# Side-chain swaps in a minibinder against Bacillota Hsp90

A phenylalanine on one of the target's helices marks this site, with a run of acidic residues and a group of cysteines nearby. The target is the molecular chaperone Hsp90 from Bacillota, possibly just one domain, and a 93-residue minibinder meets it with a sheet and its second helix.

Target sequence: MNKEILNEVVEFTHELLKTPTCCQELKDVANEWLNAIGSENEKVMTEKYVAELKEDIMPIENLIAFADSKAGQDYFGEKTAKDIVVHSKEIQAQGAQYCDCPACAIVEKILKKCGEIK

Starting binder: GKLLFKKVRAPSEEVVDIVIEMIREEFGDEVEITETVEEKDGKIERWLKVTWKDPSKPPFFVLLEEHEDENGPYTRVRVFRLFGFLFYIEVLQ

A model of the two together, with the target as the first chain:
């Protein structure tokens, strides 16, 4: 990862750490990665960070499938689940590949900057 | 994750037992597993809700969908991790 890309990813990672919708497990891995920059562990921790980001980001079709199911309605409540389906289909039609919640939006920026998604 | 199977050449009622066994092997008594079965467009969907006994941990879900391709029937398995991503609904109108 070149220096300019690394600096941008560090900035996005600090934004991610401030996001209330980001889980503690992802925050922990992000902090481990930040602490590993410049050390012998940087490469291993970058691979771990990218793998965690890929596991956590929500593809828009998966969000629609979940929210448009009994499992999703039980989880969110019927009204909320329907609102999520409508919103997610709208952004999907506009070209969105992932959930647009604050955490997913930042994760998408990071993965694109790393060249891990298009 | 241990749930890396994305496509299994078996009926979903057999695959779901395999998935439940894998979850039990990894997490033991730390989780409760609930199954919901739906039929959409003539196809079976099975949802496993995996709830932690630790209430501070959000659940995760496994979707098993029955499909068919040129090689015959199969079950598609997708893991839905909601860890870390609360869906913000207050900005949706």
């Amino acid at each position: 990862m070149n220096k300019e890309i690394l600096n941008e990813v560090v900035e996005f990672t600090h934004e991610l750490l401030k996001t209330p919708t980001c889980c503690q497990e992802l925050k922990d891995v992000a902090n481990e990665w930040l602490n590993a920059i410049g050390s012998e562990n940087e490469k291993v921790m970058t691979e771990k960070y990218v793998a965690e980001l890929k596991e956590d980001i929500m593809p828009i079709e998966n969000l629609i499938a979940f929210a448009d199911s009994k499992a999703g309605q039980d989880y969110f409540g019927e009204k909320t689940a329907k609102d999520i389906v409508v919103h997610s289909k709208e952004i999907q039609a506009q070209g969105a590949q992932y959930c647009d919640c604050p955490a997913c939006a930042i994760v998408e920026k990071i993965l694109k900057k790393c060249g891990e998604i298009k | 994750g241990k749930l890396l199977f994305k496509k299994v050449r078996a009926p979903s009622e057999e695959v779901v037992d395999i998935v439940i066994e894998m979850i039990r092997e990894e997490f033991g008594d730390e989780v409760e597993i609930t199954e919901t079965v739906e039929e959409k467009d003539g196809k079976i969907e099975r949802w496993l809700k995996v709830t932690w006994k630790d209430p501070s941990k959000p659940p995760f879900f496994v979707l098993l969908e029955e499909h068919e391709d040129e090689n015959g029937p199969y079950t598609r398995v997708r893991v839905f991790r909601l860890f870390g991503f609360l869906f913000y609904i207050e900005v949706l109108q």

Every structure and effect here is computed, and none has been confirmed by experiment. Each variant is compared with its parent, the best design up to that point. Target residues are identified as such; all others belong to the binder.

## F87L

F87L, in the second helix, is predicted to leave binding about the same. The phenylalanine has no steady partner, whereas the leucine rests against target T21, and R76 picks up a salt bridge to target E61. These additions bring no clear benefit, and the parent stays.

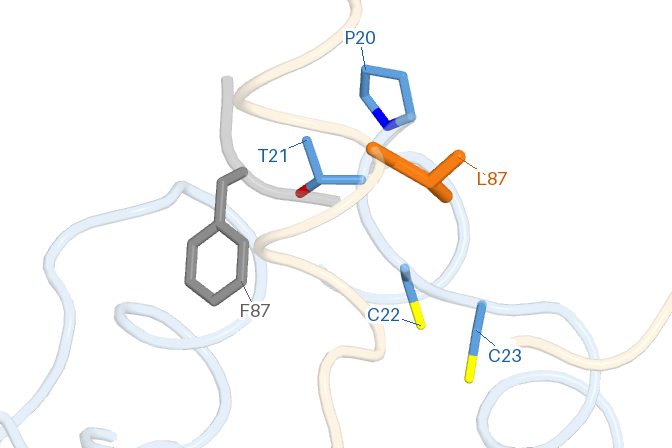
F87L near target P20, T21, C22 and C23, with the old binder laid onto the new pose, the old side chain gray, the new one orange and target residues blue. In every panel, a dashed line is a polar contact in that particular model; the text follows the consensus of the predictions, so the two can differ.

## L92I

L92I, near the binder's C-terminus, is predicted to destabilize the complex. Leucine lies against target I84 and H87, which isoleucine only grazes. Branching closer to the backbone probably costs it reach. Although Y88 gains a hydrogen bond to target H87, the swap is dropped.

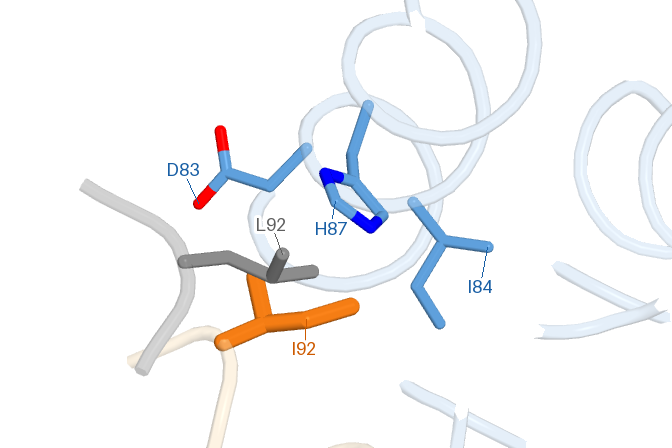
L92I beside target D83, I84 and H87.

## T36I

With T36I in the second strand, the design is predicted to bind better. Threonine touches target K70, while isoleucine covers both K70 and A71, plausibly because a larger nonpolar group suits the lysine's hydrocarbon stem and the alanine's methyl. A backbone hydrogen bond also appears between G84 and target T21. This variant becomes the parent.

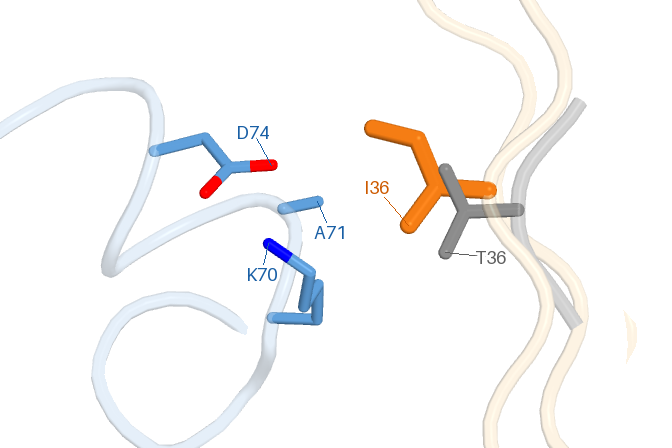
T36I with target K70, A71 and D74.

## F80W

The fifth-strand variant F80W is predicted to bind worse. Tryptophan keeps the phenylalanine's contacts with target N62 and F66 and adds target M58. New contacts form elsewhere too, but W47 leaves target A65 and G84 loses its backbone hydrogen bond. The bigger ring may fit only by disturbing the rest of the interface, and F80 stays.

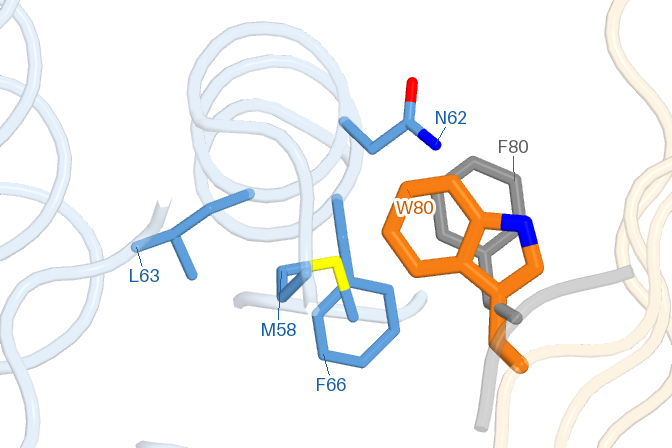
F80W among target M58, N62, L63 and F66.

## K2H, F83E and G84H

Together, K2H, F83E and G84H are predicted to stabilize the complex. Loop position 2 only brushes target E55, before and after. In the second helix, F83 has a broad footprint on target C22, C23, L26, D56, A103 and V107, which shrinks to target T21 and C23 with glutamate.

Next door, glycine's backbone bond to target T21 gives way to a histidine that hydrogen-bonds to the side chain and backbone of target D56 and nestles against target M58, C101 and C104. R81 also settles against target C23 and D56. A ring that can both fill space and pair with an acid is a tempting explanation, but no variant isolates it. All three swaps pass into the new parent.

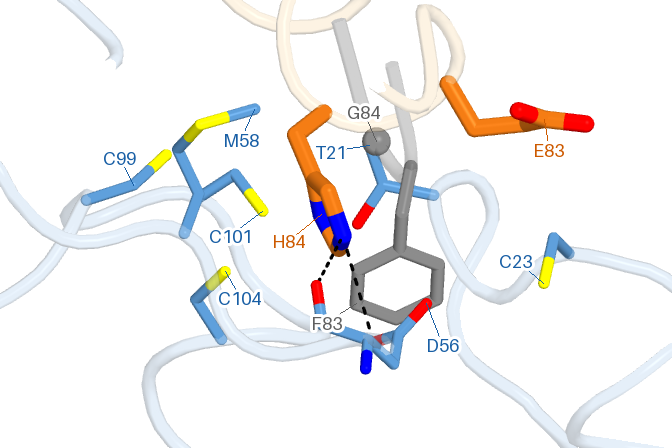
F83E and G84H with target T21, C23, D56, M58, C101 and C104.

## E26L, E83D and L92F

Combining E26L, E83D and L92F is predicted to destabilize the complex. Position 26, in the first helix, has no steady contact either way. The shorter acid at 83 gives up target T21 and C23 and sits near target E25, where repulsion is likely. Phenylalanine at 92 keeps target I84 but trades target D83 for H87, and R81 loses its salt bridge to target E52. The costs cannot be separated, and no swap is kept.

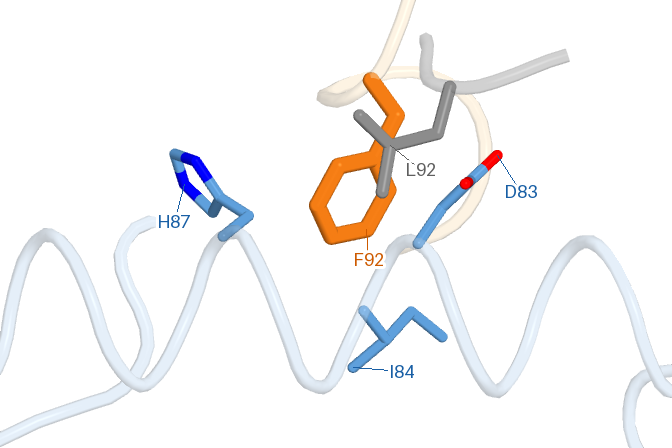
L92F against target D83, I84 and H87.

## F85P

The F85P variant is predicted to bind worse and is set aside. From the second helix, F85 reaches into a hydrophobic patch of target M58, L63, F66 and F76; proline meets only target Y75. Vacating that patch is the likely cost, and proline, lacking an amide hydrogen, may also unsettle the helix.

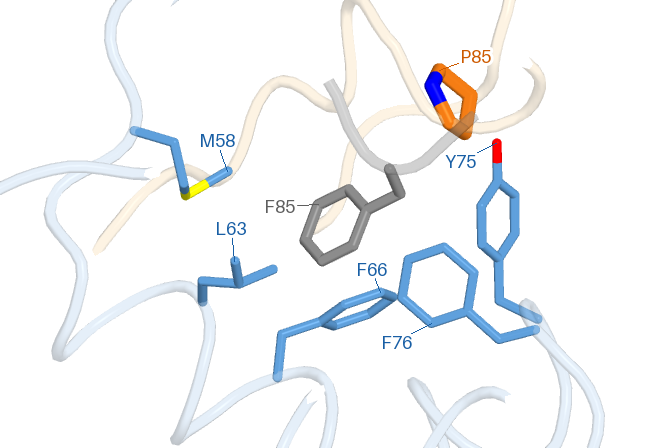
F85P with target M58, L63, F66, Y75 and F76.

## F61L, F80Q and R81Y

F61L, F80Q and R81Y, all in the sheet, are predicted to destabilize the complex severely. In the parent, F61 covers target F66, A71 and Y75, F80 covers target M58, N62 and F66, and R81 forms salt bridges with target E25, E52, E55 and D56. The variant cannot be placed reliably, so its contacts are unknown. Losing aromatic packing and charge pairing together is a plausible cause. The parent stands.

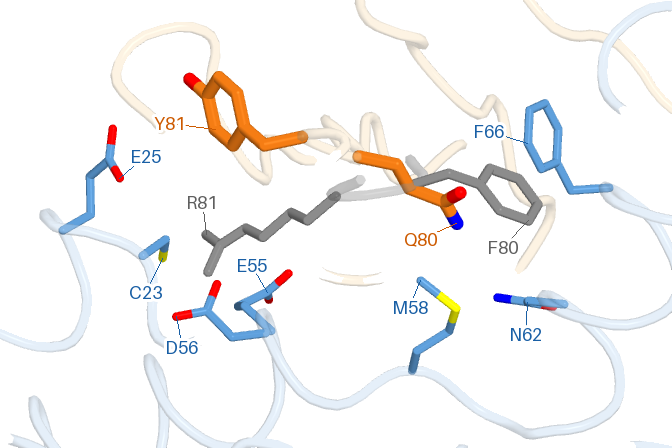
R81Y and F80Q with target E25, E55, D56, M58, N62 and F66.

## F80N

With F80N alone, the design is predicted to bind far worse. No trustworthy binding arrangement emerges, and the swap is discarded. A small polar amide presumably cannot replace a ring lying across target M58, N62 and F66. Taken with the tryptophan result, this suggests that both size and hydrophobicity matter here.

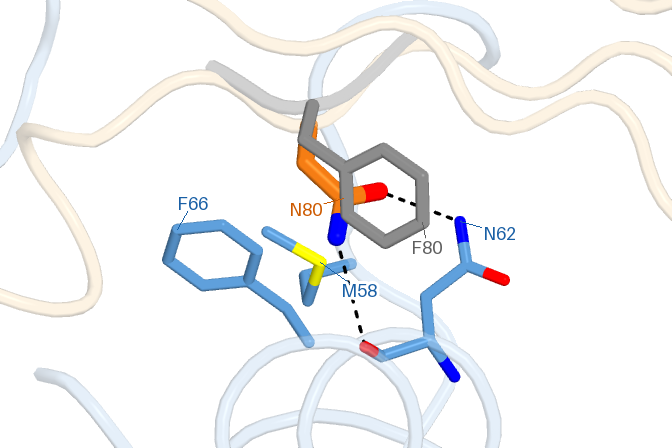
F80N beside target M58, N62 and F66.

## K49Y, E83R and Y88K

A large destabilization is predicted for K49Y, E83R and Y88K together. Position 49, in the third strand, skims target Y75 with either residue. Arginine at 83 leaves target T21 and C23 and hardly engages target E55 and D56, despite its complementary charge.

In the parent's second helix, Y88 fits among target L63, I84, H87 and C99 and hydrogen-bonds to target D100; lysine touches only target C101. The binder also shifts on the target. Losing the tyrosine looks costly, though its share is uncertain, and the parent is retained.

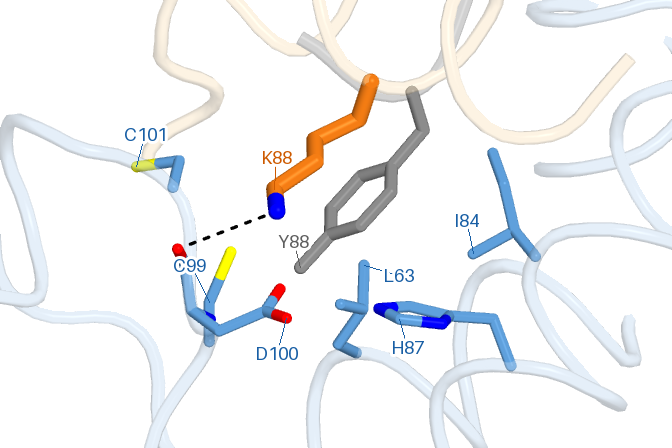
Y88K amid target L63, I84, H87, C99, D100 and C101.

## R78M, R81A and Y88F

The variant carrying R78M, R81A and Y88F is predicted to bind worse. In the fifth strand, methionine gives up the hydrogen bond from R78 to target N62, and alanine at 81 falls short of the target's acids. Phenylalanine at 88 touches target I84, C99 and C101 but has no hydroxyl for target D100. The binder shifts as well. Each swap removes polar pairing, so any could contribute, and none goes forward.

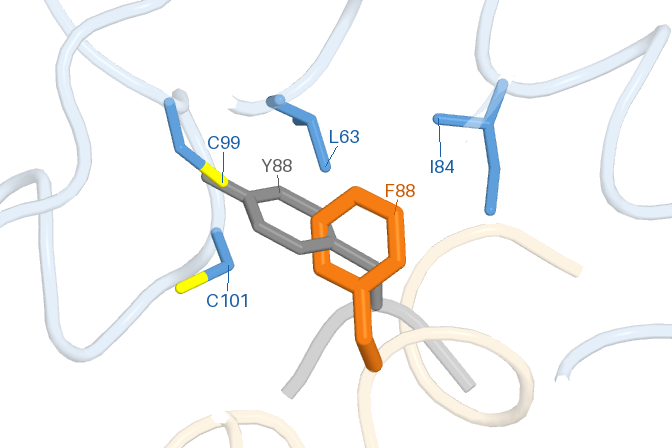
Y88F with target L63, I84, C99 and C101, the old binder laid onto the new pose.

## R81K

R81K is predicted to destabilize the complex. Lysine keeps the positive charge, yet it only grazes target E55 and M58, and the salt bridges to target E25, E52, E55 and D56 disappear. Arginine's longer reach and flat guanidinium group probably let it engage several carboxylates at once. R81 stays.

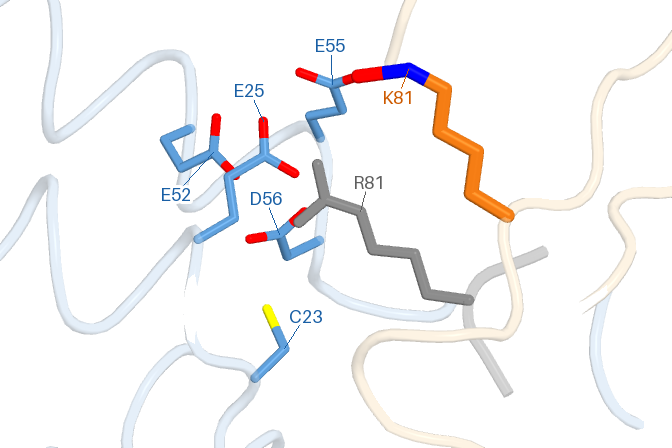
R81K facing target C23, E25, E52, E55 and D56.

## F80Q, R81Q and L92F

With F80Q, R81Q and L92F, predicted binding is worse. Glutamine at 80 retains only target F66, and glutamine at 81 exchanges the acidic cluster for a glancing touch on target M58. R78 also loses its hydrogen bond to target N62. Phenylalanine at 92 adds target H87 to the leucine's contacts, but the losses along the fifth strand seem to dominate. The parent is unchanged.

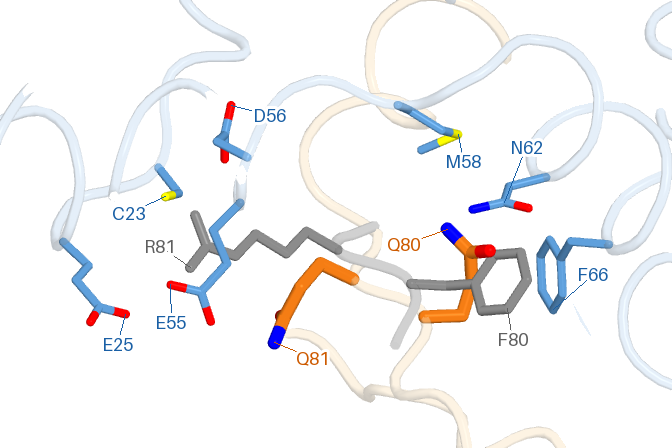
R81Q and F80Q with target E25, E55, D56, M58, N62 and F66.

## K40Y, R81Y and L92Y

The combination of K40Y, R81Y and L92Y is predicted to bind far worse and is dropped. It replaces a second-strand lysine that hydrogen-bonds to the backbone of target D68, the arginine at the acidic cluster, and the leucine on target D83 and I84. The modelled placement is too uncertain to read new contacts. Both variants containing R81Y behave this way, but each carries other swaps.

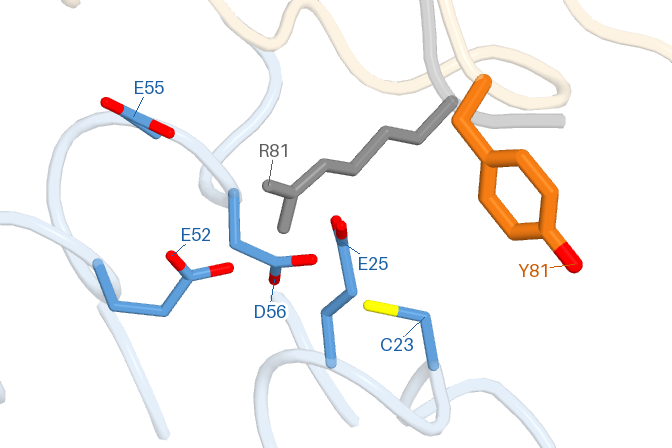
R81Y near target C23, E25, E52, E55 and D56, the variant laid onto the earlier design's pose.

## F85L

F85L is predicted to destabilize the complex. Leucine still reaches target L63 and F76 but misses target M58 and F66, and H84 loses a hydrogen bond to target D56. New contacts from F87 and Y88 do not compensate. As with proline, the smaller residue appears to leave the patch underfilled, and F85 remains.

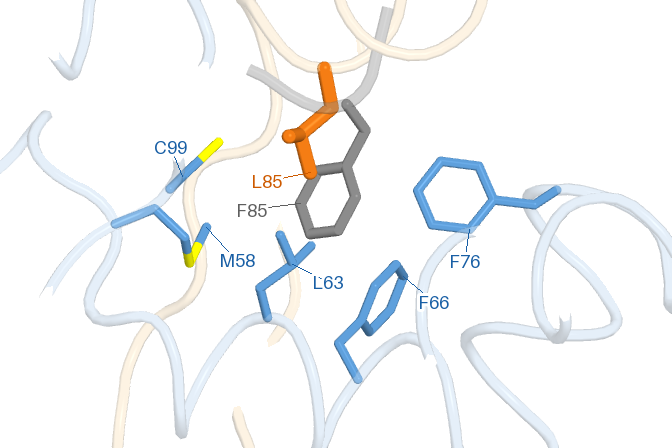
F85L among target M58, F66, F76 and C99.

## R81H

The design with R81H is predicted to bind worse. Histidine, shorter and mostly neutral, forms none of the arginine's salt bridges and merely brushes target M58. Along with the lysine result, this suggests that the target's acids call for both charge and reach. The parent keeps its arginine.

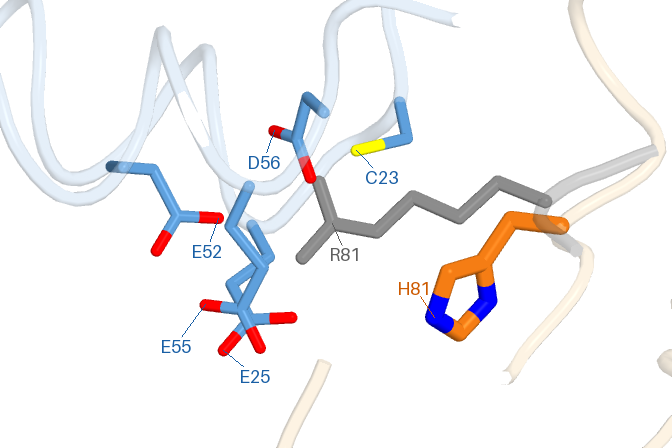
R81H facing target C23, E25, E52, E55 and D56.

## K57R

The loop swap K57R is predicted to stabilize the complex. Lysine has no steady partner, whereas arginine forms a salt bridge with target E25. R81 gains packing against target E55, and F85 against target I84, while I36 slips off target K70 and A71 and W47 off target A65. Closer engagement of the acidic region apparently outweighs those losses, and this variant becomes the parent.

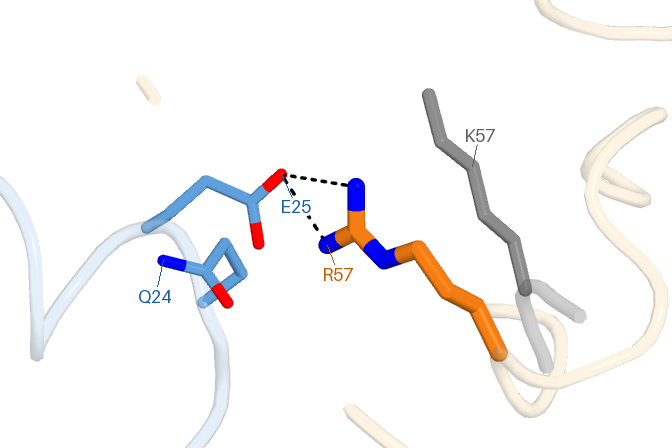
K57R beside target Q24 and E25.

## L4K, V8A and L92F

L4K, V8A and L92F are together predicted to destabilize the complex. L4, in the N-terminal loop, leans on target E55, but lysine makes no lasting contact despite the nearby acid. Position 8, in the first strand, has no steady partner either way, and both residues at 92 meet target D83, I84 and H87. The sheet regains its contacts through I36 and W47, while R57 loses its salt bridge. No single swap can be blamed, and none is kept.

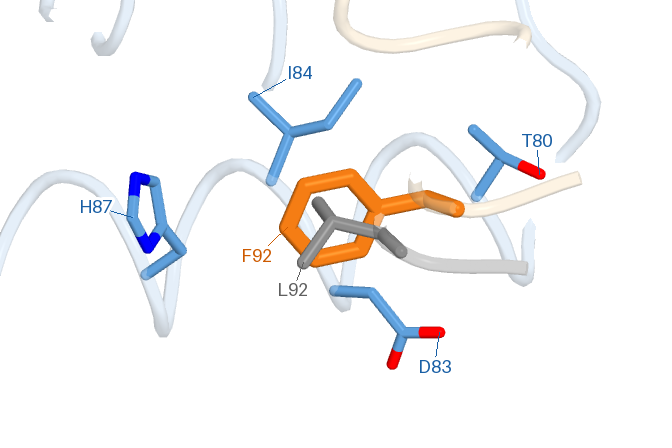
L92F with target T80, D83, I84 and H87.

## What the target wants from a binder

The best design overall carries K2H, T36I, K57R, F83E and G84H, and is predicted to bind far better than the start.

Final binder: GHLLFKKVRAPSEEVVDIVIEMIREEFGDEVEITEIVEEKDGKIERWLKVTWKDPSRPPFFVLLEEHEDENGPYTRVRVFRLEHFLFYIEVLQ

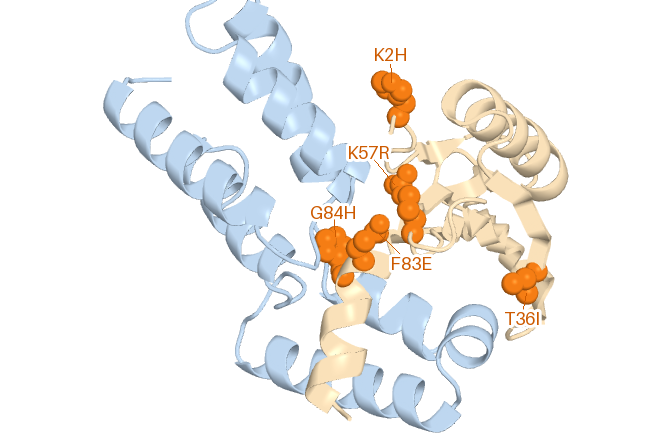
The whole final complex, with the target pale blue, the binder pale orange and side chains that differ from the start as orange spheres.

At the target's acidic region, the predictions favor arginine: R81 for target E52, E55 and D56, and R57 for target E25. Lysine does less well at both positions. Around target M58 and F66 they favor phenylalanine at 80 and 85, with W47 and F61 completing the aromatic cover of target F66. Isoleucine is preferred to threonine at 36, although its contacts do not persist in the final model.

Along the second helix, the favored design has E83 against target T21 and C23, and two rings that both pack and hydrogen-bond: H84 at target D56 and Y88 at target D100. The support for these three comes only from combined swaps. Leucine at 92 suits the surface around target I84 and H87.

The predictions argue against shortening or neutralizing R81, placing a polar or oversized residue at 80, shrinking F85, or using isoleucine at 92. Even swaps that preserve charge or hydrophobicity can lower predicted binding here, so a side chain's reach and shape deserve as much attention as its chemical class.